# Fitting a helical minibinder to an SRPBCC family protein

A lone phenylalanine, next to a proline on a loop, marks this binding site on an SRPBCC family protein from Nitriliruptor sp. The rest of the site is helical, a run of mostly hydrophobic side chains followed by three arginines.

Target sequence: MPTVSSSIEIAAPEEPVWDLESDPRRYPEWVVATDRMLDVPSDALRHGATYREYGGVAPFKSESEWLVTVFEPHRRQVHLGDDGTVELELTIEIEPIDGGSRLTHTLEARPRGLLGALLRLMWPLIVSRRLQRSNDQTVANAKRLVESGST

Starting binder, 64 residues in three helices: SDVELFVASMSRALLEESLPYLRRKFREVKAEIERAGGGASPAALRLKAMIKDMIEQIKRRLAQ

Nothing here is measured: all structures and effects on binding are computational predictions.

## 1. What does tyrosine do in place of Met54?

This change scores below the starting design. Met54, on the binder's third helix, rests against the target's Leu118 and Met122. With tyrosine, the complex cannot be modelled reliably. A rigid ring probably fits poorly where a flexible chain lay.

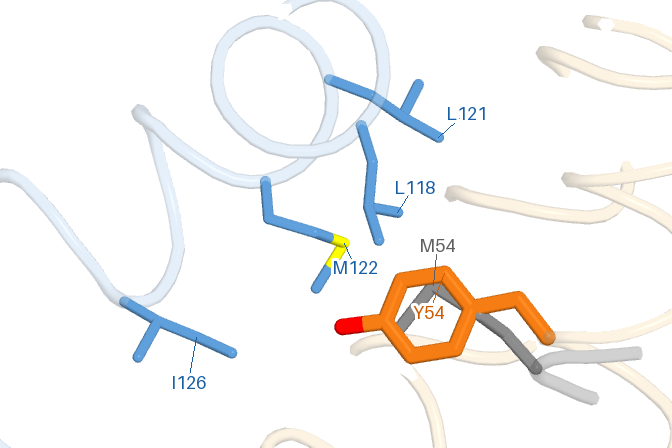
Tyrosine (orange) in place of Met54 (gray), with the target's Leu118, Leu121, Met122 and Ile126 (blue). Only one of the repeated predictions is pictured each time, with dashes for its possible hydrogen bonds; a bond that most other predictions lack is treated as absent in the text.

## 2. How does valine fare in place of Phe6?

It is predicted to be damaging. From the binder's first helix, Phe6 reaches the target's Pro59, Phe60, Leu118, Met122 and Val127, linking the loop and the helical surface. Valine yields no dependable placement, plausibly because it is too short to span them.

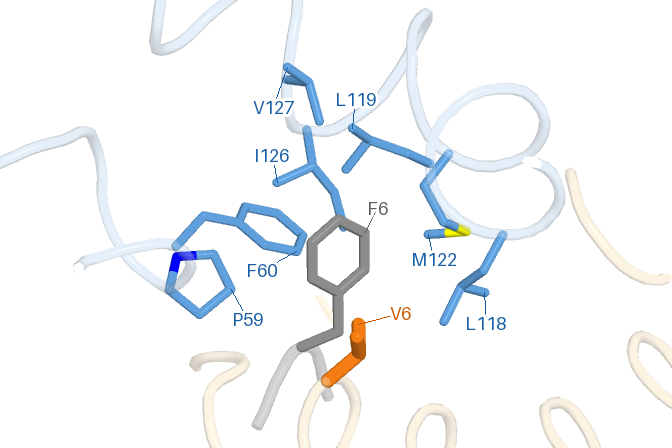
Valine in place of Phe6, with target residues including Pro59, Phe60, Leu118 and Met122.

## 3. And leucine in place of Ser18?

The variant scores below the starting design. Ser18, on the binder's second helix, only grazes the target's Met122, Leu125 and Ile126. Leucine matches those greasy neighbours chemically, yet the binder's position becomes uncertain, suggesting a shortage of room.

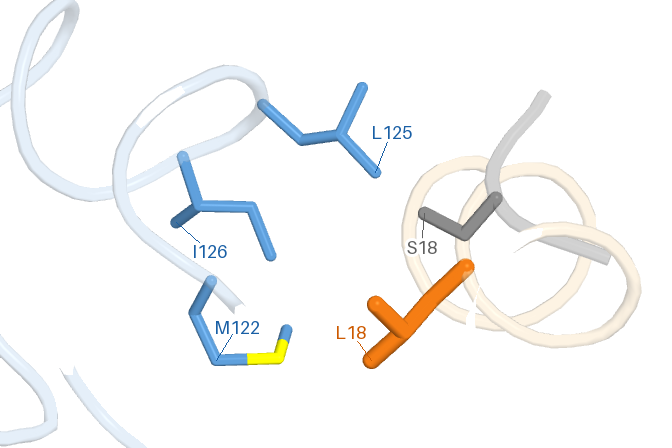
Leucine in place of Ser18, with the target's Met122, Leu125 and Ile126.

## 4. What follows from glutamate in place of Lys59?

The change is predicted to be advantageous and is carried forward. Neither side chain at this third-helix position holds a steady contact with the target, so contacts do not explain the gain. A more negative binder might suit the arginine-bearing site, but that is conjecture.

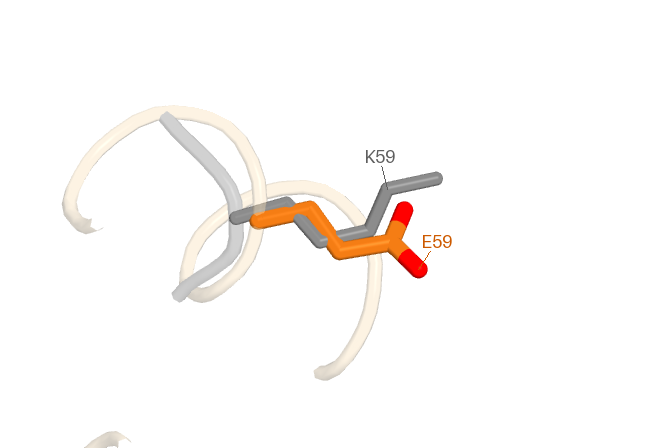
Glutamate in place of Lys59, with no target residue near enough to draw.

## 5. What about asparagine in place of Asp2?

It scores far above the best design so far and joins Glu59 in the binder. Asp2, at the start of the first helix, touches the target's Leu115, while Asn2 touches both Leu115 and Phe60. A neutral amide is probably easier to hold against these nonpolar groups than a charged carboxylate. The gain comes even though the binder's Leu14 loses its contact with the target's Ile126, and Met50 its contact with Leu114.

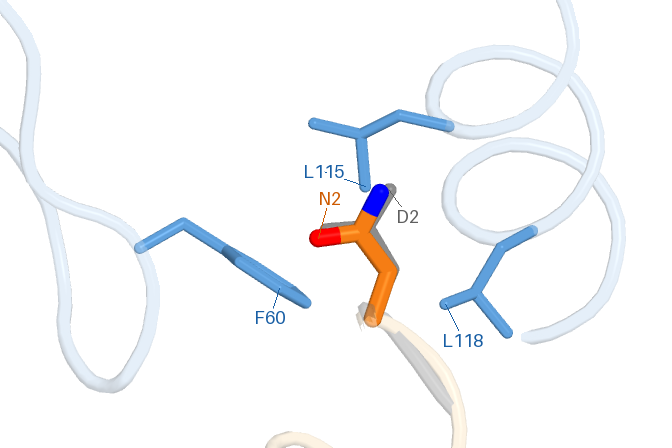
Asparagine in place of Asp2, with the target's Phe60, Leu115 and Leu118.

## 6. What happens with tyrosine in place of Phe6?

This is predicted to be highly damaging. The new ring keeps the target's Pro59 and Phe60 and picks up Leu115, but leaves Leu118, Met122, Ile126 and Val127. The binder's Ser9 also loses its hydrogen bonds to the target's Arg130, and Asn2 loses Phe60. New contacts from the binder's Met10, Leu14 and Arg46 do not compensate. Taken with valine, this suggests the pocket needs a large ring with no polar hydroxyl.

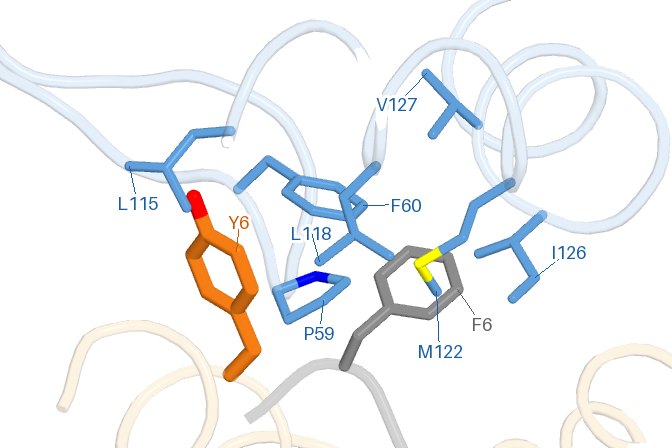
Tyrosine in place of Phe6, with target residues including Pro59, Phe60, Leu115 and Met122.

## 7. How does glutamate do in place of Lys25?

It scores far below the best design so far. Lys25, on the binder's second helix, lies against the target's Leu121, and the glutamate variant has no trustworthy docked structure. Lysine's long hydrocarbon stem can cover a leucine while keeping its charge in water, which the shorter glutamate may not manage.

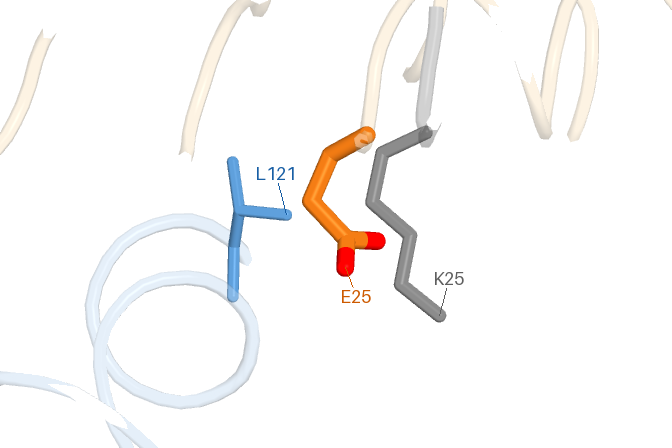
Glutamate in place of Lys25, with the target's Leu121.

## 8. What does tryptophan do in place of Ser18?

The prediction is that it is severely damaging. Serine merely brushes the target's Met122, Leu125 and Ile126, and with tryptophan, as with leucine, no convincing complex emerges. Such light contact need not mean there is a cavity to fill.

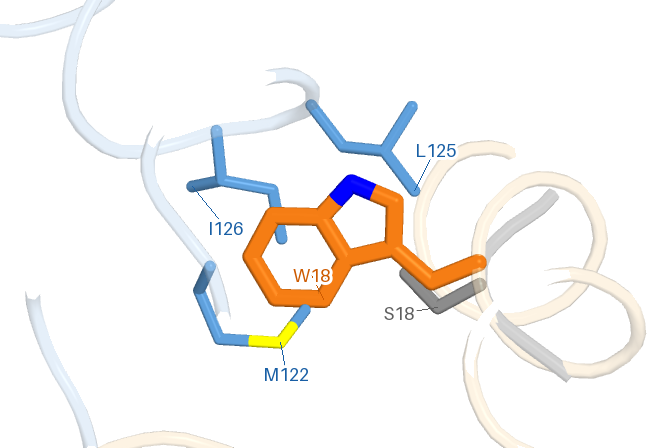
Tryptophan in place of Ser18, laid onto the earlier design's pose, with the target's Met122, Leu125 and Ile126.

## 9. And phenylalanine in place of Ile51?

The variant scores far below the best design so far. Ile51, on the binder's third helix, meets the target's Leu121. Phenylalanine is also hydrophobic, but leaves the binding arrangement unresolved, perhaps because its ring crowds the surrounding side chains.

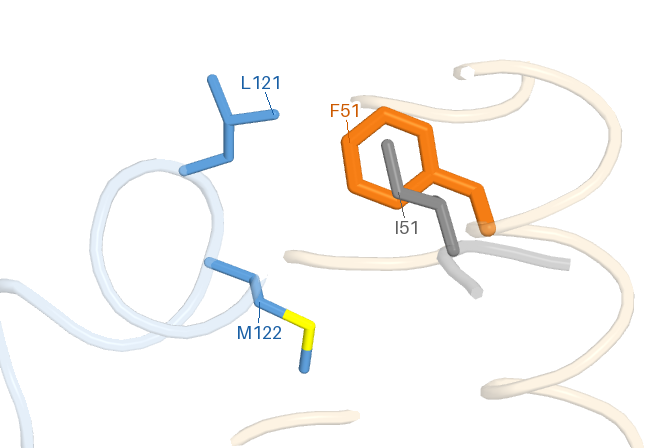
Phenylalanine in place of Ile51, with the target's Leu121 and Met122.

## 10. What comes of glutamate in place of Ala43?

It is predicted to be tolerated, scoring about level with the best design so far, and Ala43 stays. Neither residue at this third-helix position has a lasting contact with the target. Added negative charge is evidently no general recipe, whatever lies behind the result at position 59.

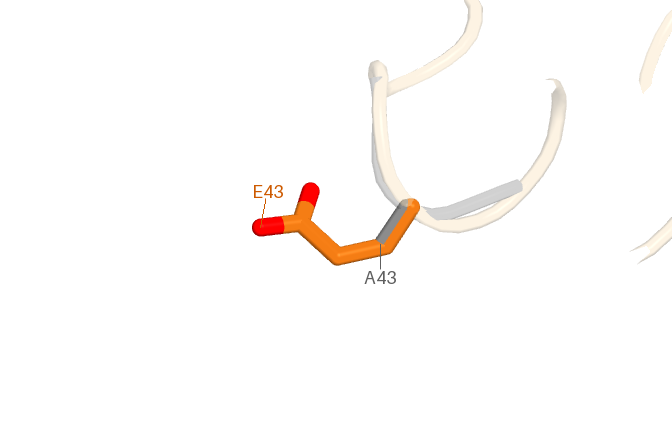
Glutamate in place of Ala43, with no target residue near enough to draw.

## 11. How does glutamate fare in place of Leu14?

This change is predicted to be strongly advantageous, and it is kept along with Asn2 and Glu59. Leu14, on the binder's second helix, makes only glancing contact with the target's Ile126, Arg129 and Arg130. Glu14 settles against Ile126 and forms a salt bridge with Arg130. It likely suits this border between greasy and charged surfaces because it offers both a hydrocarbon stem and an acidic tip.

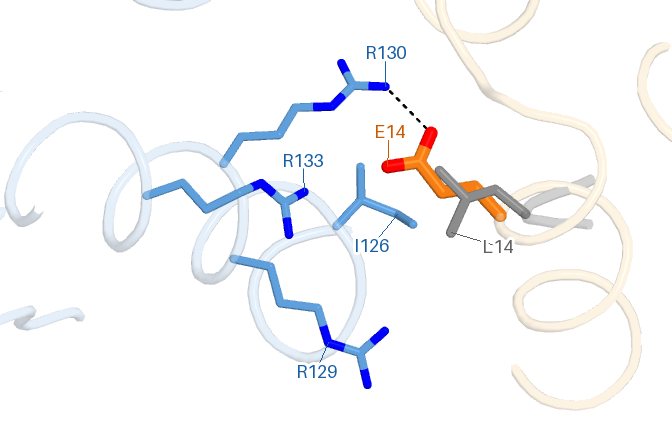
Glutamate in place of Leu14, with the target's Ile126, Arg129, Arg130 and Arg133.

## 12. What about isoleucine in place of Met10?

It scores below the best design so far. Met10, in the loop between the binder's first two helices, leans on the target's Ile126. Isoleucine scarcely reaches Ile126 or Arg130, so methionine's longer, unbranched chain seems to be what closes the gap.

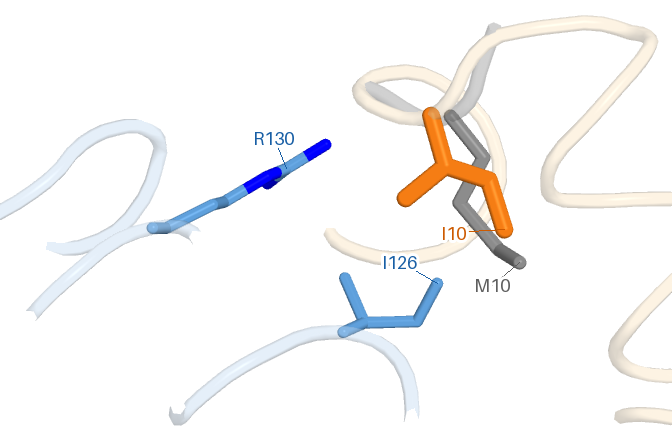
Isoleucine in place of Met10, with the target's Ile126 and Arg130.

## 13. What happens with glutamate in place of Ser18?

The change is predicted to be very damaging. Glu18 presses against the target's Met122, Leu125 and Ile126, which serine only skims, and hydrogen-bonds to the backbone of Ile126. Meanwhile, the binder's Phe6 loses the target's Leu118. Burying a charge may cost more than the new contacts return. All three larger replacements fare worse than serine, which points to size as a shared problem.

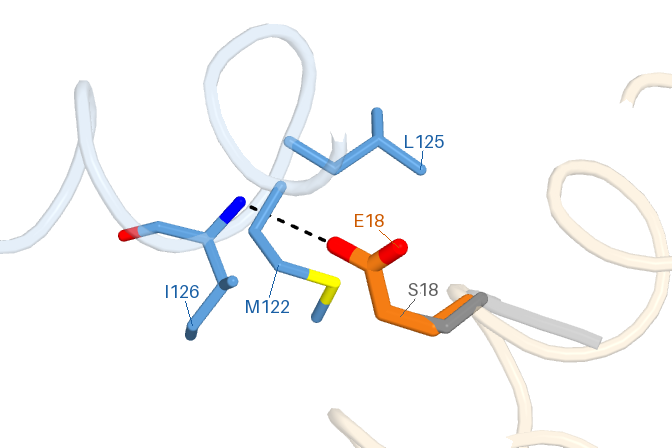
Glutamate in place of Ser18, with the target's Met122, Leu125 and Ile126.

## 14. How does aspartate do in place of Glu14?

It is predicted to be tolerated, with no clear gain or loss, so Glu14 remains. Aspartate preserves both the contact with the target's Ile126 and the salt bridge to Arg130. The negative charge appears to matter more than the exact length of the side chain.

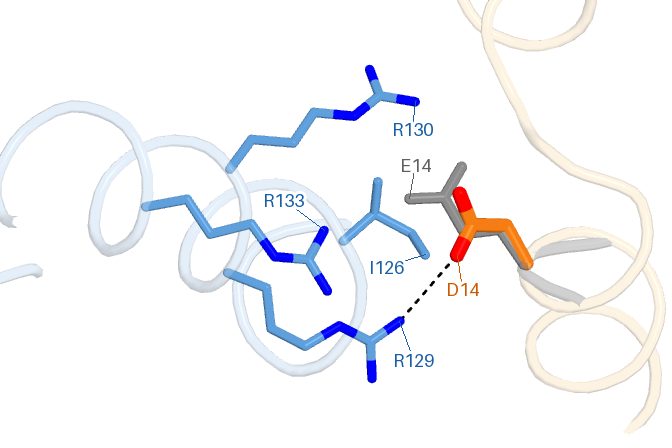
Aspartate in place of Glu14, with the target's Ile126, Arg129, Arg130 and Arg133.

## 15. And methionine in place of Leu22?

Methionine scores below the best design so far. From the binder's second helix, both side chains touch the target's Leu121 and Met122, so the contacts leave the loss unexplained. Leucine's branched, less flexible shape may simply fit more snugly.

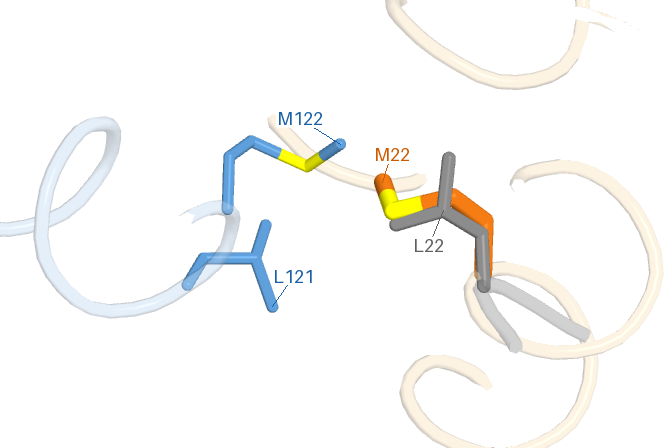
Methionine in place of Leu22, with the target's Leu121 and Met122.

## 16. What does valine do in place of Ile51?

The change is predicted to be tolerated but brings no clear benefit, and Ile51 is retained. Valine still meets the target's Leu121 despite having one carbon fewer. Set beside phenylalanine, it suggests this position accepts a little less bulk but not a large ring.

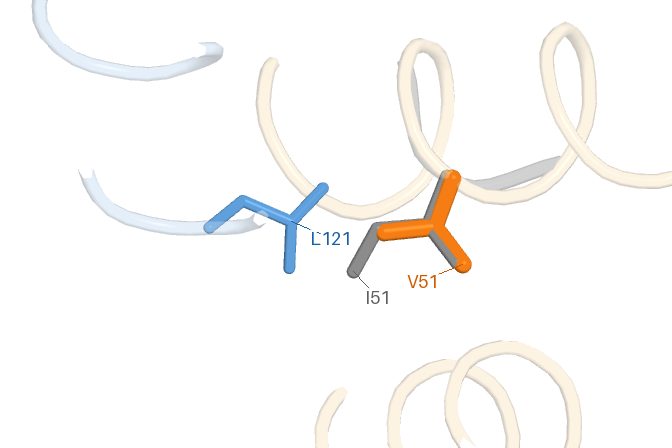
Valine in place of Ile51, with the target's Leu121.

## 17. What follows from glutamine in place of Tyr21?

It scores far below the best design so far. Tyr21, on the binder's second helix, covers the target's Leu121 and Leu125 and hydrogen-bonds to the backbone of Leu121. Glutamine keeps only Leu125. The binder's Glu17 also loses Leu125, while Met50 gains the target's Leu114. Tyrosine probably works here by combining a broad nonpolar face with a well-placed hydroxyl.

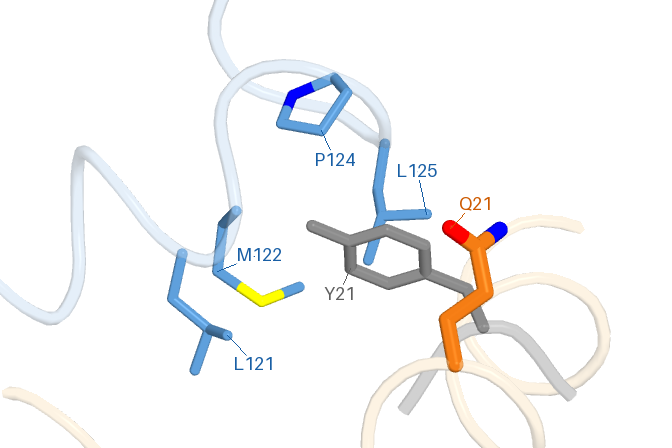
Glutamine in place of Tyr21, with the target's Leu121, Met122, Pro124 and Leu125.

## What the target asks of a binder

The best design overall comes from trial 11 and carries Asn2, Glu14 and Glu59. It scores far above the starting design, and its interface is predicted with confidence.

Final sequence: SNVELFVASMSRAELEESLPYLRRKFREVKAEIERAGGGASPAALRLKAMIKDMIEQIERRLAQ

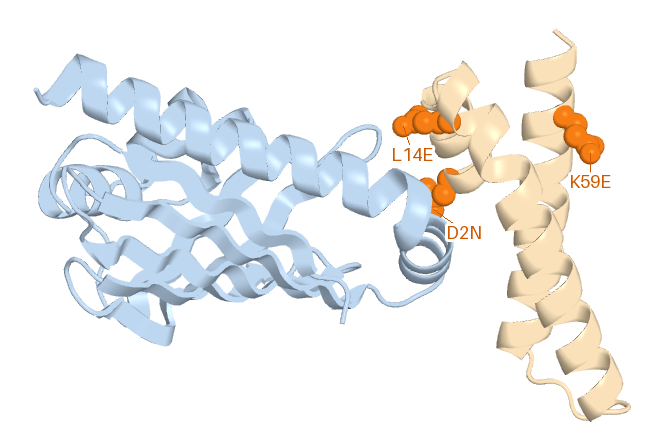
The final complex, with the target in pale blue, the binder in pale orange and the changed side chains as orange spheres.

The predictions favor a closely fitted hydrophobic centre. The binder's Phe6 joins the target's Pro59 and Phe60 to Leu118, Met122, Ile126 and Val127. Around it, the binder does best with flexible methionines at 10 and 54, leucine at 22 and isoleucine or valine at 51. Its Tyr21 and Lys25 help cover the target's Leu121, with the tyrosine adding a hydrogen bond to the backbone.

At the edges, the predictions favor neutral asparagine at binder position 2, beside the target's Phe60 and Leu115, and an acid at 14, facing Arg130. The binder's Ser9 also hydrogen-bonds to Arg130, and its Glu17 pairs with the target's Arg129, though neither is varied here. Glu59 helps without a steady contact.

The changes to avoid in the binder, by these predictions, are larger residues at 18, bulky rings at 51 or 54, a smaller or hydroxyl-bearing residue at 6, loss of the ring at 21 and an acid at 25.